# An antibody Fv against the head vertex assembly chaperone

Our target is the head vertex assembly chaperone: MVMKSSEIHKKITEKREALIQNALNFVYEYLLKKTNDYNVTVSIPNEIIPSEIRSELVERLVKDGYGVSWSKSNDMYSSYSRLVVVINE

Our starting Fv, with heavy chain (HC) and light chain (LC) each numbered sequentially: VH: EVQLVQSGAEVKKPGESLKISCKGSGYTFTYYLLGWVRQMPGEGLEWLGIISPAESKTKYSPSFQGQVTISVDKSINTAYLHWSSLKASDTAMYFCARIELEADPNDTPTVYFDPWGQGTLVTVSS VL: EIQMTQSPSTLSASVGDRVTITCRASQSISYSLAWYQQKPGKAPKLLIYKASTLESGVPSRFSASGSGTEFTLTISGLQPDDFATYYCQQSSGSSIAFGQGTKVEIK

Predicted starting complex, target first:
Amino acid sequence: MVMKSSEIHKKITEKREALIQNALNFVYEYLLKKTNDYNVTVSIPNEIIPSEIRSELVERLVKDGYGVSWSKSNDMYSSYSRLVVVINE
Amino acid sequence: EVQLVQSGAEVKKPGESLKISCKGSGYTFTYYLLGWVRQMPGEGLEWLGIISPAESKTKYSPSFQGQVTISVDKSINTAYLHWSSLKASDTAMYFCARIELEADPNDTPTVYFDPWGQGTLVTVSS
Amino acid sequence: EIQMTQSPSTLSASVGDRVTITCRASQSISYSLAWYQQKPGKAPKLLIYKASTLESGVPSRFSASGSGTEFTLTISGLQPDDFATYYCQQSSGSSIAFGQGTKVEIK
Repeated sequence: MVMKSSEIHKKITEKREALIQNALNFVYEYLLKKTNDYNVTVSIPNEIIPSEIRSELVERLVKDGYGVSWSKSNDMYSSYSRLVVVINE
Repeated sequence: EVQLVQSGAEVKKPGESLKISCKGSGYTFTYYLLGWVRQMPGEGLEWLGIISPAESKTKYSPSFQGQVTISVDKSINTAYLHWSSLKASDTAMYFCARIELEADPNDTPTVYFDPWGQGTLVTVSS
Repeated sequence: EIQMTQSPSTLSASVGDRVTITCRASQSISYSLAWYQQKPGKAPKLLIYKASTLESGVPSRFSASGSGTEFTLTISGLQPDDFATYYCQQSSGSSIAFGQGTKVEIK
């Protein structure tokens, strides 16, 4: 099977967008279940935020008005990364 | 709806083996930790241990290390608590619970249990 | 190992009362404390997490405060549904521990 460079580029772009959207949906669903908390730490499974999308995930949340930073953690819960999300008016 | 449904009550004799189950639904099972909690008759709550279903990685309470085995079958979204040889002192209510994992305002890791299974009563008597 | 001590062990109250339950840790646990309500024969229910944050669906008559080693749960305007046993739970460090429980009974 032979694929043109432009087709491979398009498929990579589509795959990256799907990963980012899945991570955003996880974050949004997590935030919405916390109806009394506007400063939420989201524990995101590392399997849904591979390293190549982490910067763009933060950029999109910041662009959409959230305050965002990664929490540093070194405990037994190494399967997760903790994203601190501030929900602004 | 997120639910944890546990296996039914058990009546056993000392020395018998037992495996009780906790089935999760309404969420992606491998995305959350799951824990087991014991409540002896008329007493408070004691955590037994936690498991990461994604990694099958466990952490036990020091008081229960080596006394029970926690495991998971992620193909059927089910966690297990297993005794190879029951004792009368194992008589208790056993709960499973999904674990929320967060950091507090000082970036200190914190866990809390939500939701809980309905409980499994285990009675061990001669 | 961190010890959690609740007081009082039993509390008698009437509908409409304001009740306060205290939980003390043997060493600082920052804000890593949750409160649960349990009725006989039922699983515990999460009320409060991160010391003071009210879980979704929990009535606003429940509130909590504290940090470090001393924490309180307050029920303002006690209702019939609130007669139950309450537990605090810490998870700071590498272990998890519950307080021994506080039973809130009808006076």

Nothing here comes from experiment; the structures and the effects on binding are all computed predictions.

## CDR-H3 and the neighbouring light chain

We begin with HC D107→L, which underperforms the starting design in silico by a wide margin. The aspartate, in CDR-H3, rests against target S71 and hydrogen-bonds to it and to the backbone of K72. Leucine is similar in size, but its side chain cannot form these bonds. The variant yields no reliable model of the complex, so we can only infer that this target loop favors a polar partner.

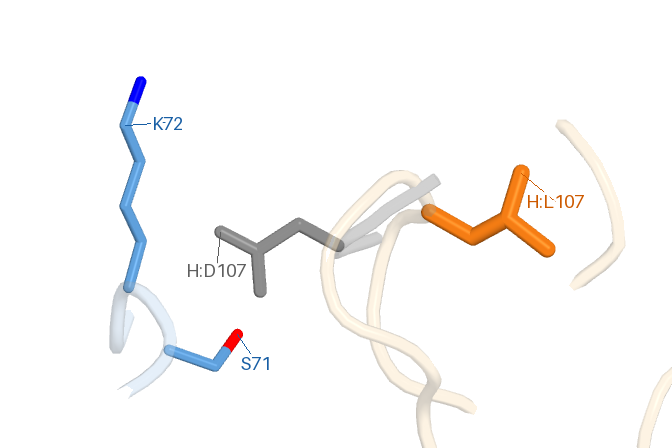
HC D107→L beside target S71 and K72, with the old side chain in gray, the new one in orange and target residues in blue. Throughout, dashed lines are the polar contacts of just the one model drawn; the text counts only contacts that most of the models share.

Next come HC A103→S and LC T53→F, and predicted binding is stronger. The alanine, in CDR-H3, holds target T41 through a backbone hydrogen bond. Serine keeps that bond, packs against T41, and adds hydrogen bonds to target S71 and R82, as a small hydroxyl group is well suited to do. In CDR-L2, phenylalanine lies against target D37, just as threonine did. Nearby, LC L54 and S56 give up some hydrogen bonds, while HC T30 gains one to target E47. The serine offers the more obvious explanation, but we cannot divide the credit. Both mutations pass into the parent, our best design so far.

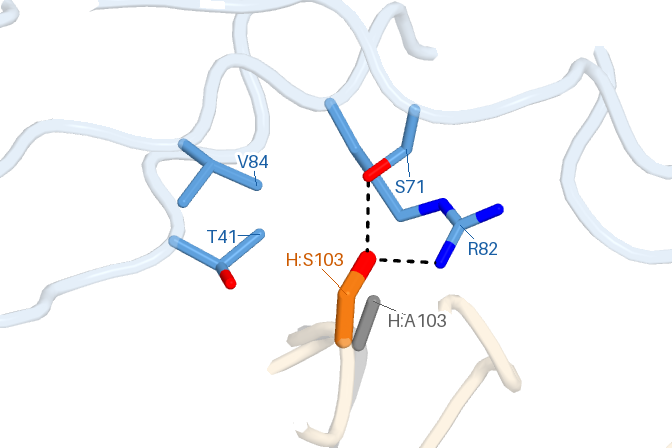
HC A103→S with target T41, S71, R82 and V84.

With HC L101→M and LC Y49→D, the variant underperforms that parent in silico. The CDR-H3 leucine nestles among target S43, Y77, Y80 and R82, and its backbone bonds to S43. Methionine loses the R82 contact, and the backbone bond moves to target Y30. In the LC framework, the tyrosine leans on target K34 and hydrogen-bonds to D37, whereas aspartate makes no lasting contact and would share D37's negative charge. Either loss could be responsible, and we keep neither mutation.

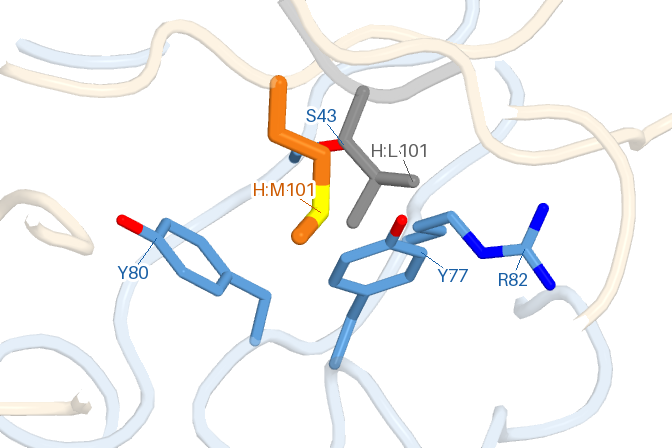
HC L101→M among target S43, Y77, Y80 and R82.

## CDR-H2 and CDR-H1

HC P53→I, on its own, strengthens predicted binding. Yet this CDR-H2 proline has no steady contact with the target, and isoleucine only grazes target Y80. Look at the neighbours instead. HC S52 now packs against Y80 and hydrogen-bonds to it, and HC Y31 reaches target I44, although bonds from HC T30 and the Y31 backbone are lost. Proline restricts the backbone, so replacing it may let the loop settle differently. The isoleucine joins the parent.

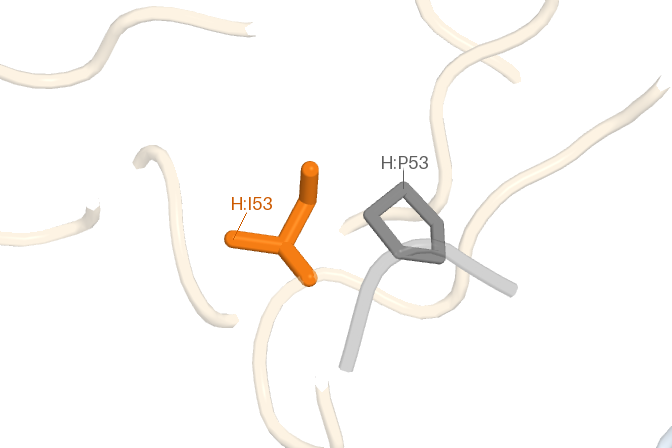
HC P53→I, with no target residue near enough to be drawn.

Combine HC L33→F with HC A54→G, and predicted binding becomes much weaker. In CDR-H1, phenylalanine keeps leucine's contacts with target Y77 and Y80 and adds S79. In CDR-H2, however, the alanine fits against target P45, E47 and I48, and glycine merely brushes E47. HC S52 also loses its bond to Y80. The missing methyl group may leave a gap, or the larger ring may displace its neighbours; the pair does not tell us which. The parent stands.

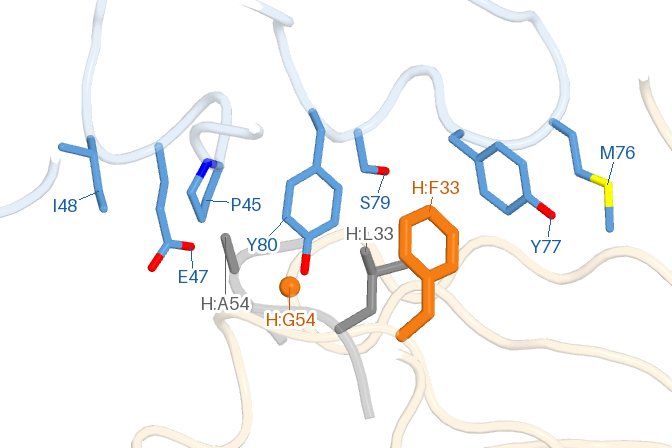
HC L33→F and HC A54→G with target P45, E47, I48, M76, Y77, S79 and Y80.

The variant carrying HC T28→I and HC T30→V outperforms the parent in silico. Both threonines sit in CDR-H1, where T28 makes no consistent contact and T30 only skims target P45 and I48. Now the isoleucine packs against F26, on a target helix, and the valine against target I48. Each mutation keeps a beta-branched shape while trading a hydroxyl for hydrocarbon, which plausibly suits these nonpolar partners. We carry them forward together, without knowing the share of each.

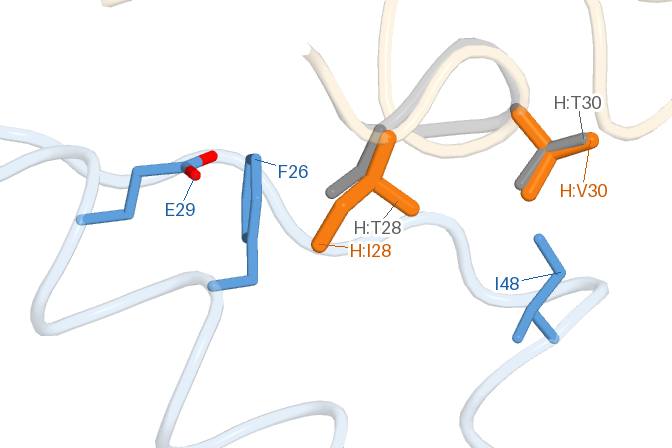
HC T30→V and HC T28→I near target F26, E29 and I48.

## Around target M76, Y77 and F26

HC I50→L with HC V111→T falls far below the new parent in silico. The CDR-H2 isoleucine packs against target M76 and Y77, while leucine, branched one carbon further out, hardly reaches them. In CDR-H3, threonine keeps valine's contact with Y77 but brings a hydroxyl to the aromatic ring. HC E102 and Y112 also lose contacts with target Y30. This patch appears sensitive to shape, polarity or both, and we discard the pair.

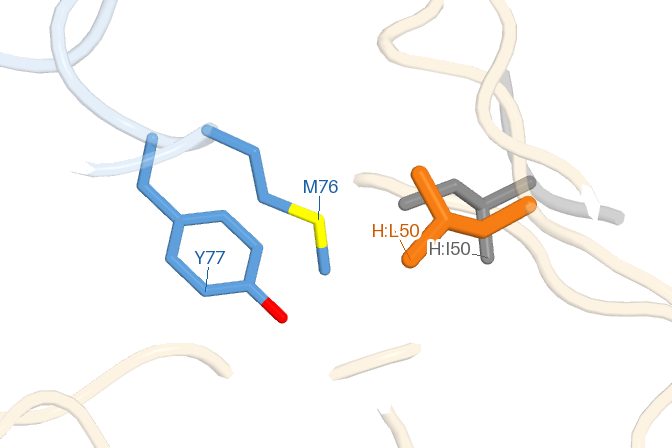
HC I50→L next to target M76 and Y77.

For HC I53→V together with LC I96→L, predicted binding is essentially unchanged. Valine grazes target Y80 much as isoleucine does, and in CDR-L3 leucine gives up a marginal contact with target Y77. Neither side chain is deeply engaged, which may explain the tolerance. The result also fits the idea that removing proline mattered more at HC 53 than isoleucine's exact length. We stay with the parent.

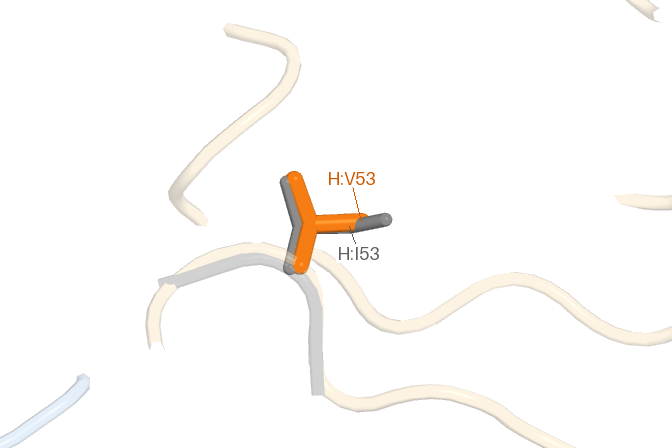
HC I53→V, with no target residue within drawing distance.

Now take HC Y31→M and LC G93→M: predicted binding is weaker. Locally, both look productive. The CDR-H1 methionine keeps tyrosine's contacts with target F26 and P45 and adds I48. The CDR-L3 methionine packs against target D75 and makes a backbone-to-backbone bond with M76, where glycine scarcely touched the loop. But HC I28 loses target F26, HC V30 loses I48, and HC S52 loses its bond to Y80. The gains may come at the expense of better packing elsewhere, and neither mutation is retained.

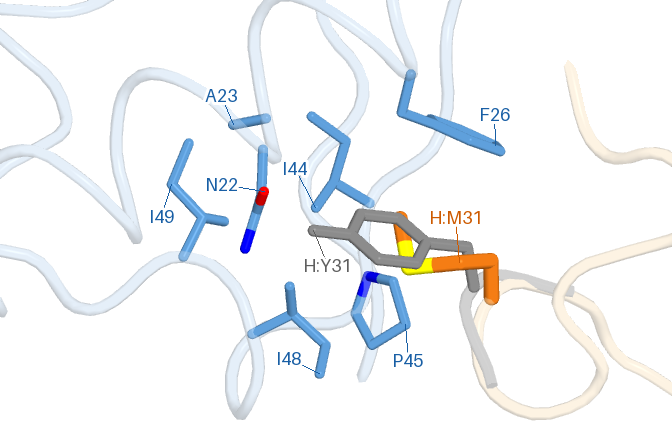
HC Y31→M with target N22, A23, F26, I44, P45, I48 and I49.

HC Y32→N plus HC P109→R underperforms heavily in silico. In the parent, the CDR-H1 tyrosine lies against target F26 and Y30, and the CDR-H3 proline against target D75 and Y77. Asparagine offers much less surface, and arginine replaces a rigid ring with a long, charged chain. You might hope for a salt bridge to D75, but no dependable binding arrangement emerges to show one. We cannot assign the damage to either mutation, and we drop both.

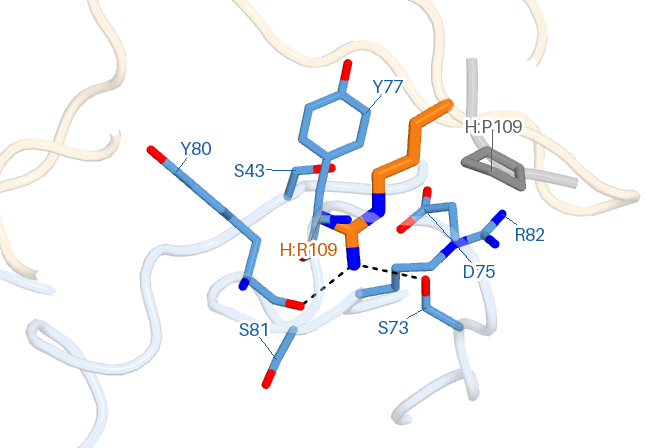
HC P109→R with target S43, S73, D75, Y77, Y80, S81 and R82.

## CDR-H3 and the target's polar side chains

Predicted binding is also far weaker with HC L101→F and HC E102→D. We have seen how closely the target surrounds that leucine. The glutamate beside it forms a salt bridge with target K34, hydrogen-bonds to Y30 and packs against Y30 and T41, despite the like charge of D37 nearby. Phenylalanine may be too bulky, and aspartate may be too short. With no trustworthy model of this complex, those remain guesses, and the parent is unchanged.

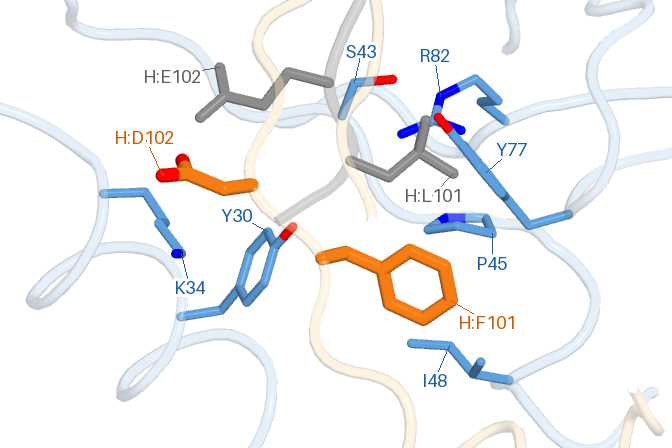
HC L101→F and HC E102→D with target Y30, K34, S43, P45, I48, Y77 and R82.

HC D107→Q, alone, sharply underperforms in silico. In the current parent the aspartate hydrogen-bonds to target S71. Glutamine can form hydrogen bonds too, yet, as with leucine, the complex cannot be placed with confidence. So polarity alone seems insufficient. Aspartate's charge, its short reach or its effect on the loop's shape may be what counts, and we keep it.

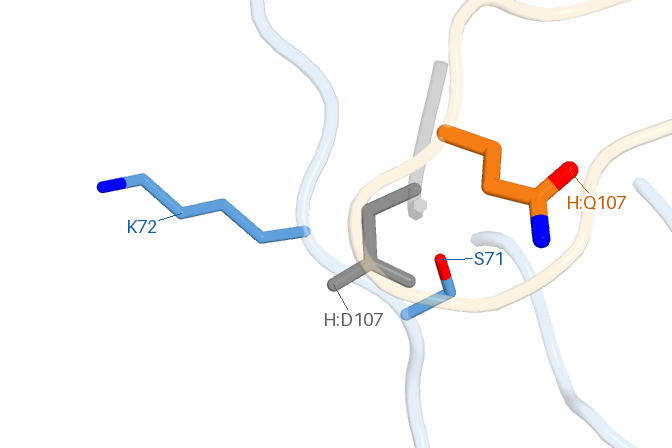
HC D107→Q beside target S71 and K72.

When HC A54→G is paired with HC Y112→G, predicted binding weakens greatly. Glycine 54 again gives up alanine's packing against target P45, E47 and I48, retaining only a faint touch on E47. Removing the CDR-H3 tyrosine costs its hydrogen bonds to target Y30 and K34. The Fv shifts on the target, and HC I28, V30 and Y32 lose packing contacts. Both variants containing glycine 54 fare badly, which casts suspicion on it without isolating it. Neither mutation is kept.

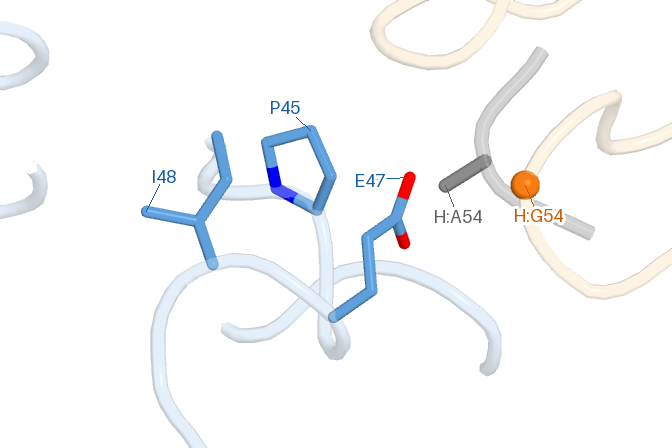
HC A54→G near target P45, E47 and I48.

## CDR-H2 at target Y80

HC S52→A with LC S95→D performs about as well as the parent in silico. Alanine still packs against target Y80, but cannot make serine's hydrogen bond. In CDR-L3, serine only brushes target M76, and aspartate makes no stable contact. The bond to Y80 therefore looks dispensable, though with no gain we leave the parent alone.

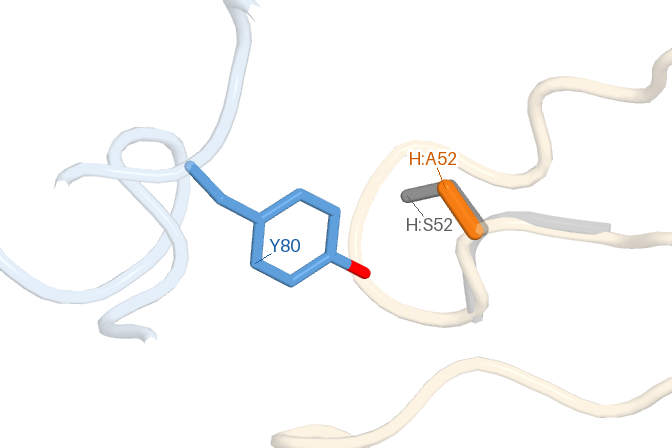
HC S52→A beside target Y80.

HC S52→F likewise leaves predicted binding about level. The ring gives up the hydrogen bond and packs against both target Y77 and Y80. The backbones of HC Y31 and Y32 gain bonds to Y80, while HC A54 loses target P45. These changes may roughly cancel. The position seems to accept small and large side chains alike, and serine stays.

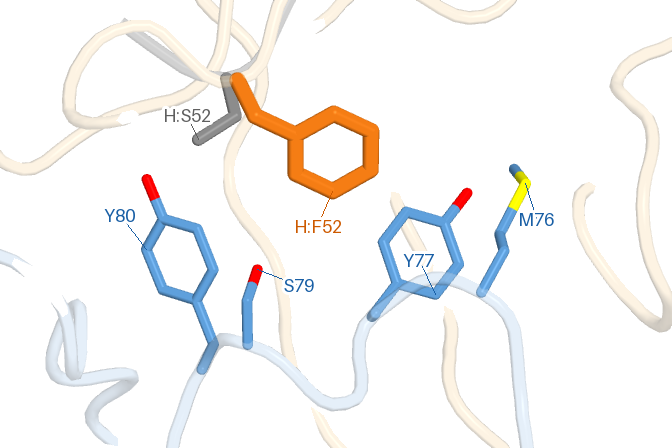
HC S52→F with target M76, Y77, S79 and Y80.

## What this target asks of a binder

The best design carries HC T28→I, T30→V, P53→I and A103→S, along with LC T53→F. Its interface is modelled with confidence, and its predicted binding is much stronger than at the start.

Here is its sequence: VH: EVQLVQSGAEVKKPGESLKISCKGSGYIFVYYLLGWVRQMPGEGLEWLGIISIAESKTKYSPSFQGQVTISVDKSINTAYLHWSSLKASDTAMYFCARIELESDPNDTPTVYFDPWGQGTLVTVSS VL: EIQMTQSPSTLSASVGDRVTITCRASQSISYSLAWYQQKPGKAPKLLIYKASFLESGVPSRFSASGSGTEFTLTISGLQPDDFATYYCQQSSGSSIAFGQGTKVEIK

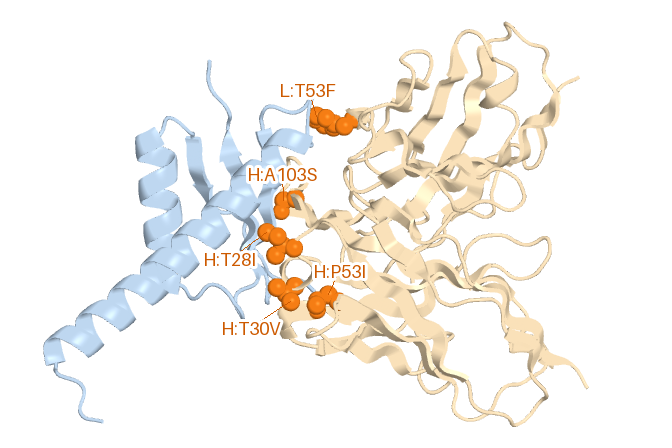
The final complex, with the target in pale blue, the binder in pale orange and side chains that differ from the start as orange spheres.

The predictions favor an interface carried mainly by the heavy chain. Over target F26, Y30, P45 and I48, they favor nonpolar and aromatic cover: HC I28, V30, Y31, Y32 and the small A54. Around target M76, Y77 and Y80, they favor closely fitted hydrophobic side chains at HC L33, I50, L101, P109 and V111.

The polar surface calls for partners with the appropriate reach. HC E100, E102 and Y112 engage the target's Y30, K33 and K34 region, HC S103 links target S71 and R82, and LC K50 pairs with target D37. HC D107, facing target S71, has the most direct support, since both single replacements fare very poorly. HC 52 is permissive, and HC 53 does better with a branched aliphatic residue than with proline.

Most other evidence comes from paired mutations, so take these cautions in that light. The predictions discourage glycine at HC 54 or 112, loss of the tyrosines at HC 31, HC 32 and LC 49, and even conservative swaps in the packing around target Y77. They also caution against adding a contact that costs the neighbouring residues theirs.